Interviewer: The target is RNA polymerase sigma-54 factor RpoN from Bacillales, possibly just one domain of it: MDDFHCVEAALAGDDGALKTLHDRYVDHIFQYAYMSANNYHDAEEITQDVFLKMARALHTFRGDSSFKTWLFKISRHCVIDYYKKK

The starting binder is a nanobody: QVQLQESGGGLVQAGGSLRLSCAASGIDLEDAFVAWYRQTPGKQRERIAIIELFGSIKYVDSVKGRFTISRDDAKNTMYLQMNSLIPEDTAVYYCNLVDLMSDEIENFWGRGTQVTVSS

Co-folded model of the target and the binder:
Amino acid sequence: MDDFHCVEAALAGDDGALKTLHDRYVDHIFQYAYMSANNYHDAEEITQDVFLKMARALHTFRGDSSFKTWLFKISRHCVIDYYKKK
Amino acid sequence: QVQLQESGGGLVQAGGSLRLSCAASGIDLEDAFVAWYRQTPGKQRERIAIIELFGSIKYVDSVKGRFTISRDDAKNTMYLQMNSLIPEDTAVYYCNLVDLMSDEIENFWGRGTQVTVSS
Repeated sequence: MDDFHCVEAALAGDDGALKTLHDRYVDHIFQYAYMSANNYHDAEEITQDVFLKMARALHTFRGDSSFKTWLFKISRHCVIDYYKKK
Repeated sequence: QVQLQESGGGLVQAGGSLRLSCAASGIDLEDAFVAWYRQTPGKQRERIAIIELFGSIKYVDSVKGRFTISRDDAKNTMYLQMNSLIPEDTAVYYCNLVDLMSDEIENFWGRGTQVTVSS
């Protein structure tokens, strides 16, 4: 099931589709956070934040970009917000 | 096959400048994290400059204001302009590319170029 169809299923209440998106991208998001933060512990916390925001913002994904790119943009915001609070 | 090749290293007197280049083939620098690292004997490789995926640039404090990272997407080449060099900048310099856009996470390194700053 491609990312767009996973998003549609997750919005329709399929928690298995949401888990599929998480499992597909968690390592990429961790690597993004690690490259940006240059700190393993901070990258772990940022990764958790990204997936919480992904779930809350999923309805805003329109397919104007790949889902991975959309998720990386959320990751960028999570990095910024994380360091504003430290 | 992905290759990163550094050039522009060499011997320079303190106060001088060098420009390092890293040409990429087999992969686009656009849509990647691109960085310069350096390593002195007996120490771990240190990241000194990075261009993040969406274009933000970061430096370590020891080079901030003296070094400038840049890239030319048309030439698929990244650069490190090194000004006001001091003997402590003597190291092997490596370019690094991390591609997160493919299904697999890919991390590529150049072979390194020696920079030697004499007093």

Where do they meet?

Designer: On a mostly helical target surface. Tyr32, Met35 and Phe72 offer hydrophobic packing, alongside polar Asp27, His28, Gln31 and Ser36 and basic Lys68, Lys73 and Arg76. Numbering is sequential along each chain, with no antibody scheme. All structures and outcomes here are predictions, so experiments might show something different.

Interviewer: With that nanobody as the baseline, what about Phe33Trp plus Lys58Arg?

Designer: Phe33 in CDR1 rests against the target's Tyr32 and Met35, while framework Lys58 hydrogen-bonds to the backbone of target Ser36. The pair is expected to reduce affinity sharply. No reliable binding pose emerges. Both replacements are larger and may crowd the site, but neither can be blamed individually.

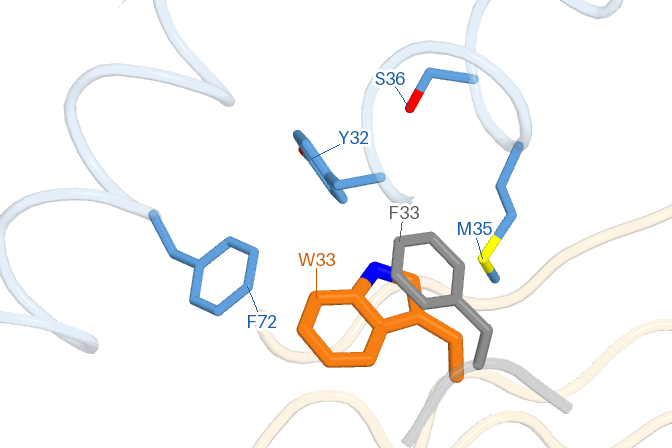
Phe33Trp is shown with the old side chain gray, the new one orange, and target Tyr32, Met35, Ser36 and Phe72 blue. Each close-up shows one of several predicted models, with close polar atoms joined by dashes; only those that persist from model to model count as bonds in the text.

Interviewer: And Phe54Ser with Leu100Phe?

Designer: Phe54 in CDR2 touches target Tyr32, Phe72, Lys73 and Arg76. Leu100 in CDR3 meets target Gln31, Tyr32 and Phe72, and its backbone hydrogen-bonds to Lys68. A large reduction in affinity is expected, and the variant cannot be placed with confidence. Serine may leave a gap, phenylalanine may not fit, or both.

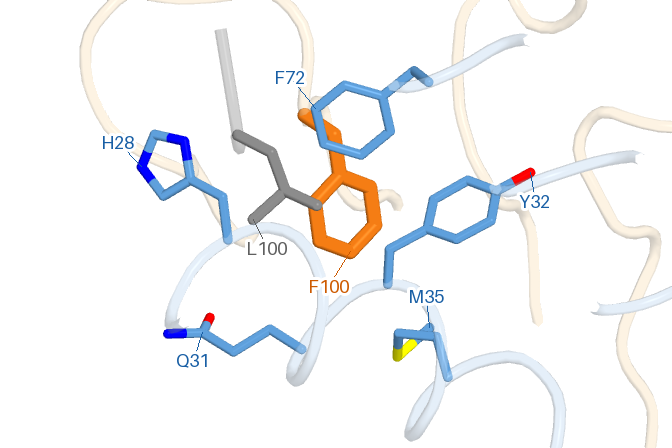
Leu100Phe is shown among target His28, Gln31, Tyr32, Met35 and Phe72.

Interviewer: What does Ile105Leu do?

Designer: Ile105 in CDR3 lies against target Asp27, His28 and Gln31. This swap is expected to reduce affinity greatly. There is no dependable pose to inspect, but leucine branches farther from the backbone than isoleucine, so shape probably matters here more than hydrophobicity alone.

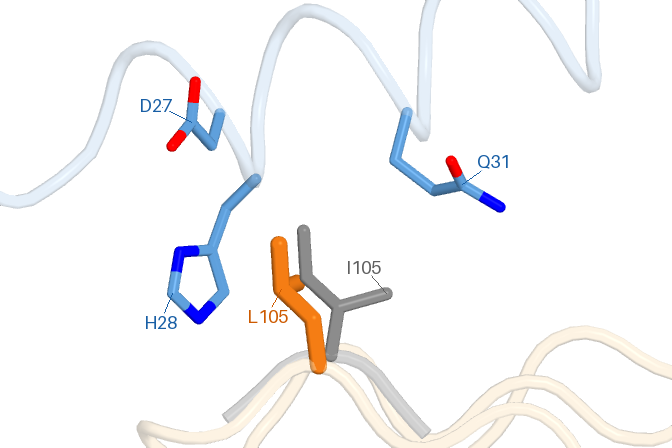
Ile105Leu appears beside target Asp27, His28 and Gln31.

Interviewer: How about Met101Trp with Glu104Arg?

Designer: Both are in CDR3. Met101 touches target Phe72 and hydrogen-bonds through its backbone to Lys68, while Glu104 only grazes target His28. Together the swaps are expected to enhance affinity, and this variant becomes the baseline. Trp101 keeps the hydrogen bond and spreads across target Lys68, Thr69 and Phe72, while Arg104 stays peripheral. The broader ring is a plausible cause, though the charge reversal could also contribute.

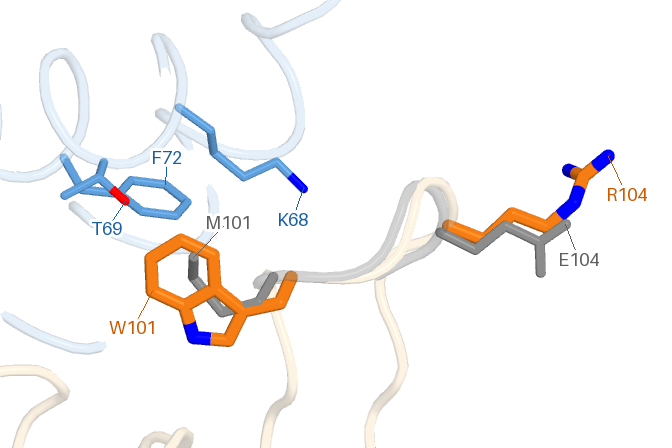
Met101Trp and Glu104Arg are shown with target Lys68, Thr69 and Phe72.

Interviewer: What happens with Leu53Ile?

Designer: Leu53 in CDR2 contacts target Tyr32 and Phe72. Expected affinity is about the same, so the baseline keeps leucine. Isoleucine retains only the Tyr32 contact, which suggests that reaching Phe72 from here is dispensable.

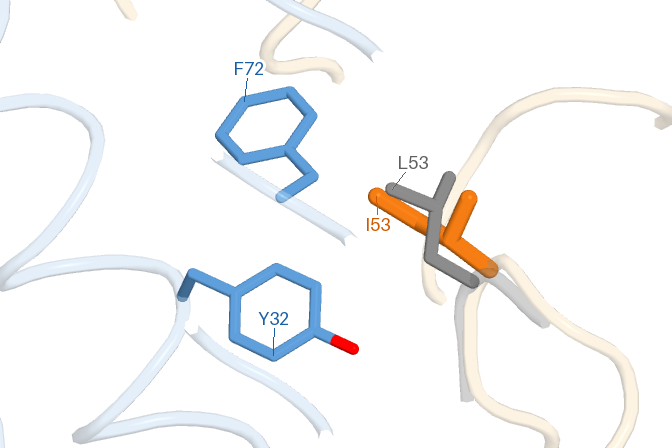
Leu53Ile is drawn with target Tyr32 and Phe72.

Interviewer: And Ile105Pro?

Designer: This replaces the isoleucine lying on target Asp27, His28 and Gln31. It is expected to enhance affinity and joins the baseline. Proline touches the same residues. Elsewhere, binder Val98 gains contact with target Gln31, and binder Lys58 loses its hydrogen bond to target Ser36. Proline, like isoleucine and unlike leucine, holds its bulk near the backbone, and its ring may also steady the loop.

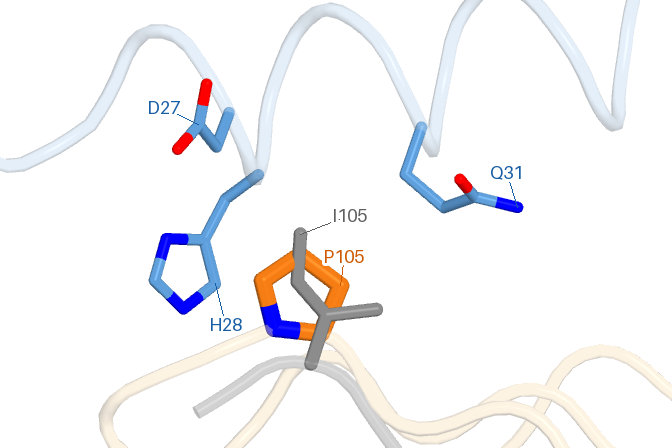
Ile105Pro appears with target Asp27, His28 and Gln31.

Interviewer: What about Phe54Glu?

Designer: Phe54's ring sits among target Tyr32, Phe72, Lys73 and Arg76. Affinity is expected to fall steeply, and no trustworthy pose remains. Glutamate might seem suited to the basic neighbours, but it probably cannot replace a ring's packing against aromatic groups and the long stems of lysine and arginine.

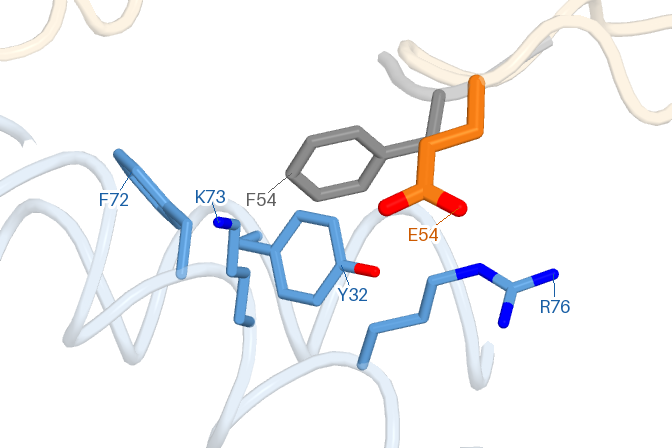
Phe54Glu is shown among target Tyr32, Phe72, Lys73 and Arg76.

Interviewer: How does Ile50Leu with Leu100Tyr fare?

Designer: Framework Ile50 touches target Met35, and Leu100 fits against target Gln31, Tyr32 and Phe72, with its backbone bonded to Lys68. This variant is expected to reduce affinity severely. Its placement is uncertain. Tyrosine may be too bulky or polar, though the altered branching at binder position 50 could matter too.

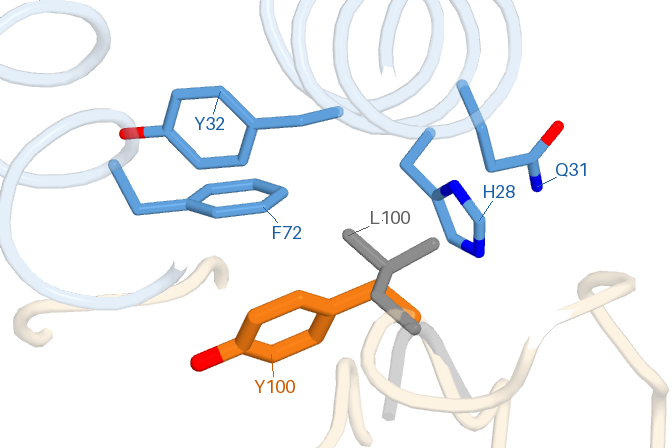
Leu100Tyr is drawn beside target His28, Gln31, Tyr32 and Phe72.

Interviewer: And Ser102Lys?

Designer: Ser102 in CDR3 makes backbone hydrogen bonds to target His28 and Lys68. Little change in affinity is expected, and serine stays. Lysine makes the same bonds, presumably because they don't involve the side chain.

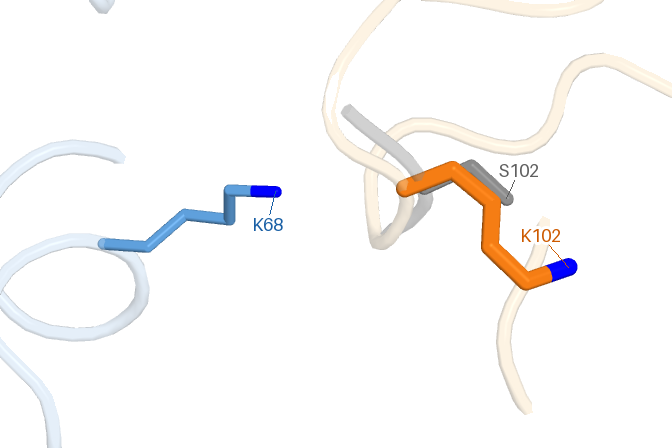
Ser102Lys appears with target Lys68.

Interviewer: What does Phe54Tyr do?

Designer: It adds a hydroxyl to the ring that contacts target Tyr32, Phe72, Lys73 and Arg76. That is expected to reduce affinity greatly. Tyrosine keeps only Tyr32 and Arg76. Binder Glu52 also loses its hydrogen bond to target Ser36, and binder Leu53 leaves target Phe72. Taken with the glutamate result, this suggests a snug spot that accommodates polar groups poorly.

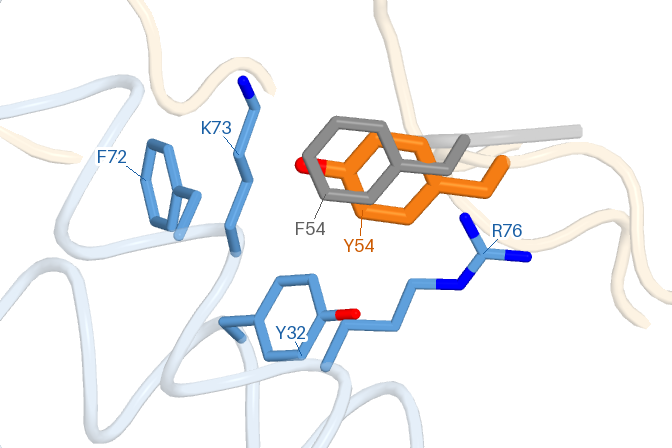
Phe54Tyr is shown with target Tyr32, Phe72, Lys73 and Arg76.

Interviewer: How about Leu53Phe?

Designer: The baseline's leucine leans on target Tyr32 and Phe72. With phenylalanine, much lower affinity is expected. The ring still touches both, but binder Glu52 loses its bond to target Ser36, and binder Val98 and Leu100 lose contact with target Gln31. Since isoleucine is tolerated, the likely trouble is extra bulk shifting the surrounding interface.

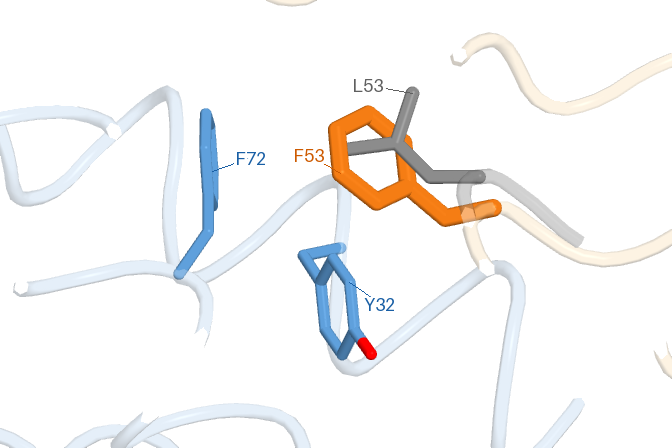
Leu53Phe is drawn beside target Tyr32 and Phe72.

Interviewer: And Lys58Asn?

Designer: Lys58 can hydrogen-bond to the backbone of target Ser36, although that bond comes and goes between predictions. The swap is expected to reduce affinity sharply, leaving no convincing pose. Asparagine may lack the necessary reach or charge, but an intermittent bond doesn't fully explain so large an effect.

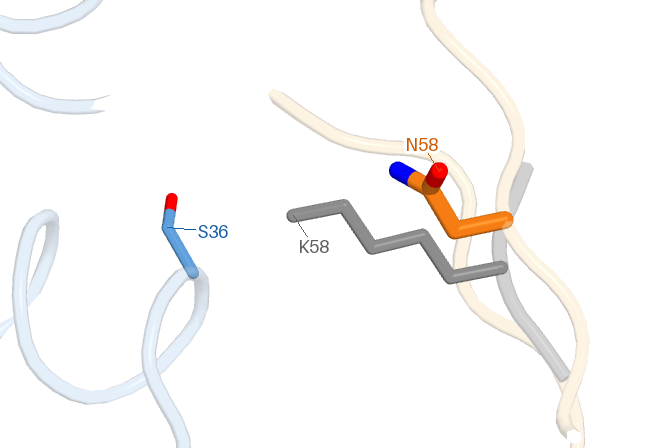
Lys58Asn appears with target Ser36.

Interviewer: What happens with Ala32Asn?

Designer: The binder's Ala32, in CDR1, has no consistent contact with the target. Asparagine is expected to enhance affinity, so it enters the baseline. It makes no lasting contact either, and the interface contacts don't explain the gain. An effect on loop shape is only a guess.

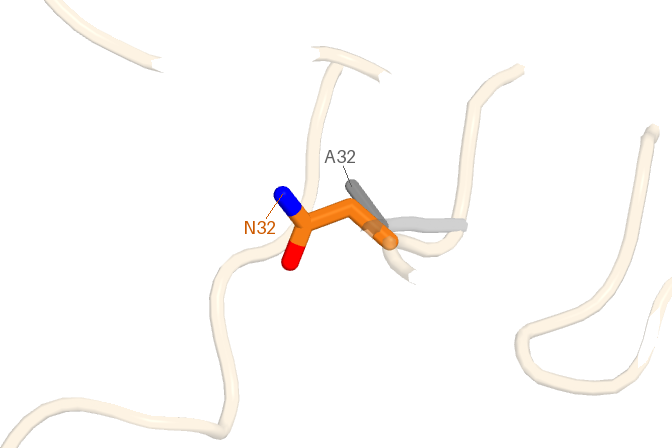
Ala32Asn is shown with no target residue close enough to be drawn.

Interviewer: What does Leu53Ile do on this baseline?

Designer: Leucine still meets target Tyr32 and Phe72. Again, affinity is expected to hold roughly steady, and leucine stays. This time isoleucine keeps both contacts, supporting the idea that either aliphatic shape fits.

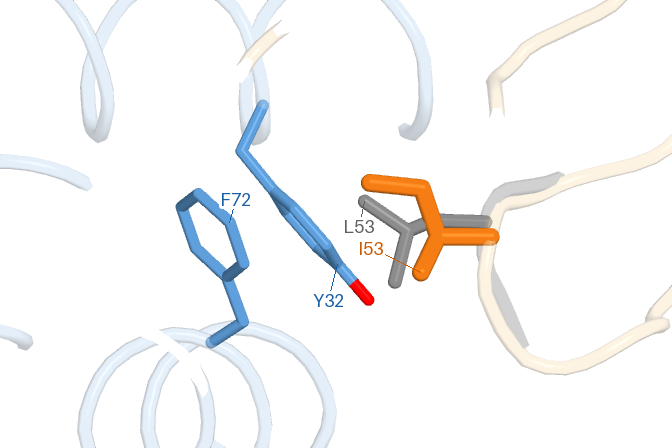
Leu53Ile appears beside target Tyr32 and Phe72.

Interviewer: And Asp103Glu?

Designer: Asp103 in CDR3 hydrogen-bonds through its backbone to target His28. The swap leaves expected affinity essentially unchanged and isn't carried forward. Glutamate preserves the bond and the charge, so its extra length probably matters little.

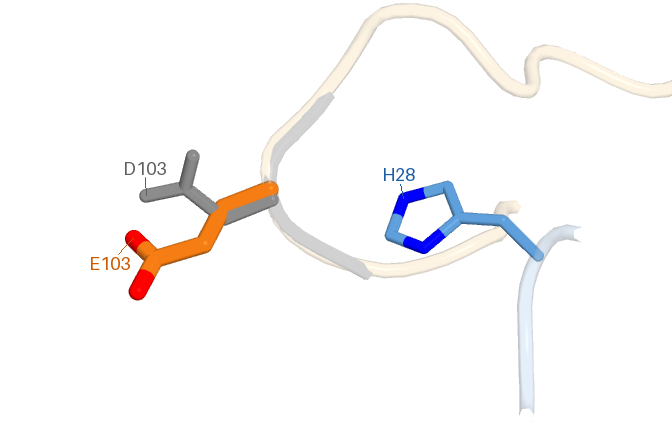
Asp103Glu is drawn with target His28.

Interviewer: What about Phe33Met with Leu100Lys?

Designer: Phe33 covers target Tyr32 and Met35, while Leu100 contacts target Gln31, Tyr32 and Phe72 and bonds through its backbone to Lys68. These swaps are expected to reduce affinity heavily, and no credible pose results. Losing a ring or burying a charge could each be responsible.

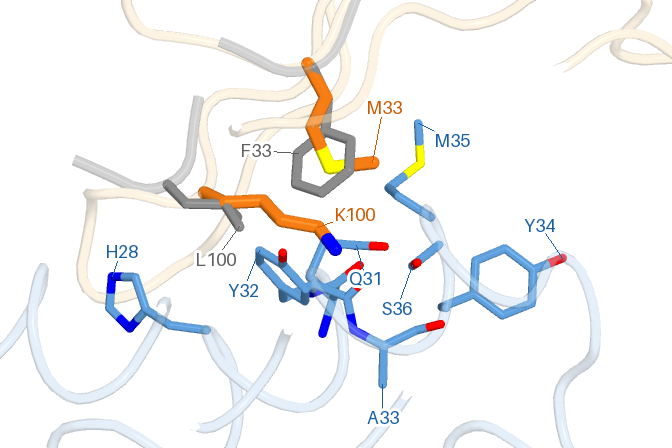
Leu100Lys and Phe33Met are laid onto the earlier design's pose, near target residues including Gln31, Tyr32 and Met35.

Interviewer: Which design comes out best overall?

Designer: The one carrying Ala32Asn, Met101Trp, Glu104Arg and Ile105Pro, which together are expected to enhance affinity greatly over the start. Its interface is confidently predicted, and its sequence is: QVQLQESGGGLVQAGGSLRLSCAASGIDLEDNFVAWYRQTPGKQRERIAIIELFGSIKYVDSVKGRFTISRDDAKNTMYLQMNSLIPEDTAVYYCNLVDLWSDRPENFWGRGTQVTVSS

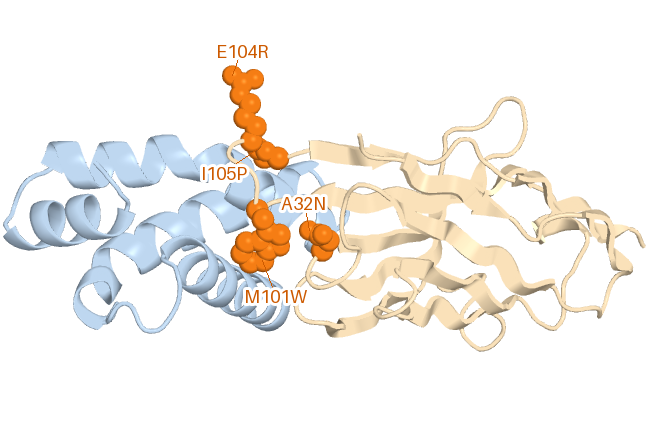
The whole final complex shows the target in pale blue and the binder in pale orange, with side chains that differ from the start as orange spheres.

Interviewer: So what does this target want from a binder?

Designer: The predictions favor closely fitted hydrophobic cover over target Tyr32, Met35 and Phe72. On the binder, that means phenylalanine at 54 and leucine or isoleucine at 53, supported by Phe33, Ile50, Val98 and Leu100. The evidence at 33, 50 and 100 comes only from paired swaps, and Val98 is untested.

In CDR3, they favor compact proline at 105 and tryptophan at 101, which lies on target Lys68 and Phe72 in the final design, though its benefit can't be separated from Arg104's. The backbone from 100 to 103 supplies hydrogen bonds to target His28 and Lys68, with some side-chain freedom at 102 and 103. Elsewhere they favor Asn32 and Lys58. Binder Arg47 and Glu52, both untested, add hydrogen bonds to target Met35 and Ser36 respectively.

The predictions argue against polar groups at 54, an aromatic ring at 53, leucine at 105 and asparagine at 58. They also suggest caution with a ring or a charge at 100.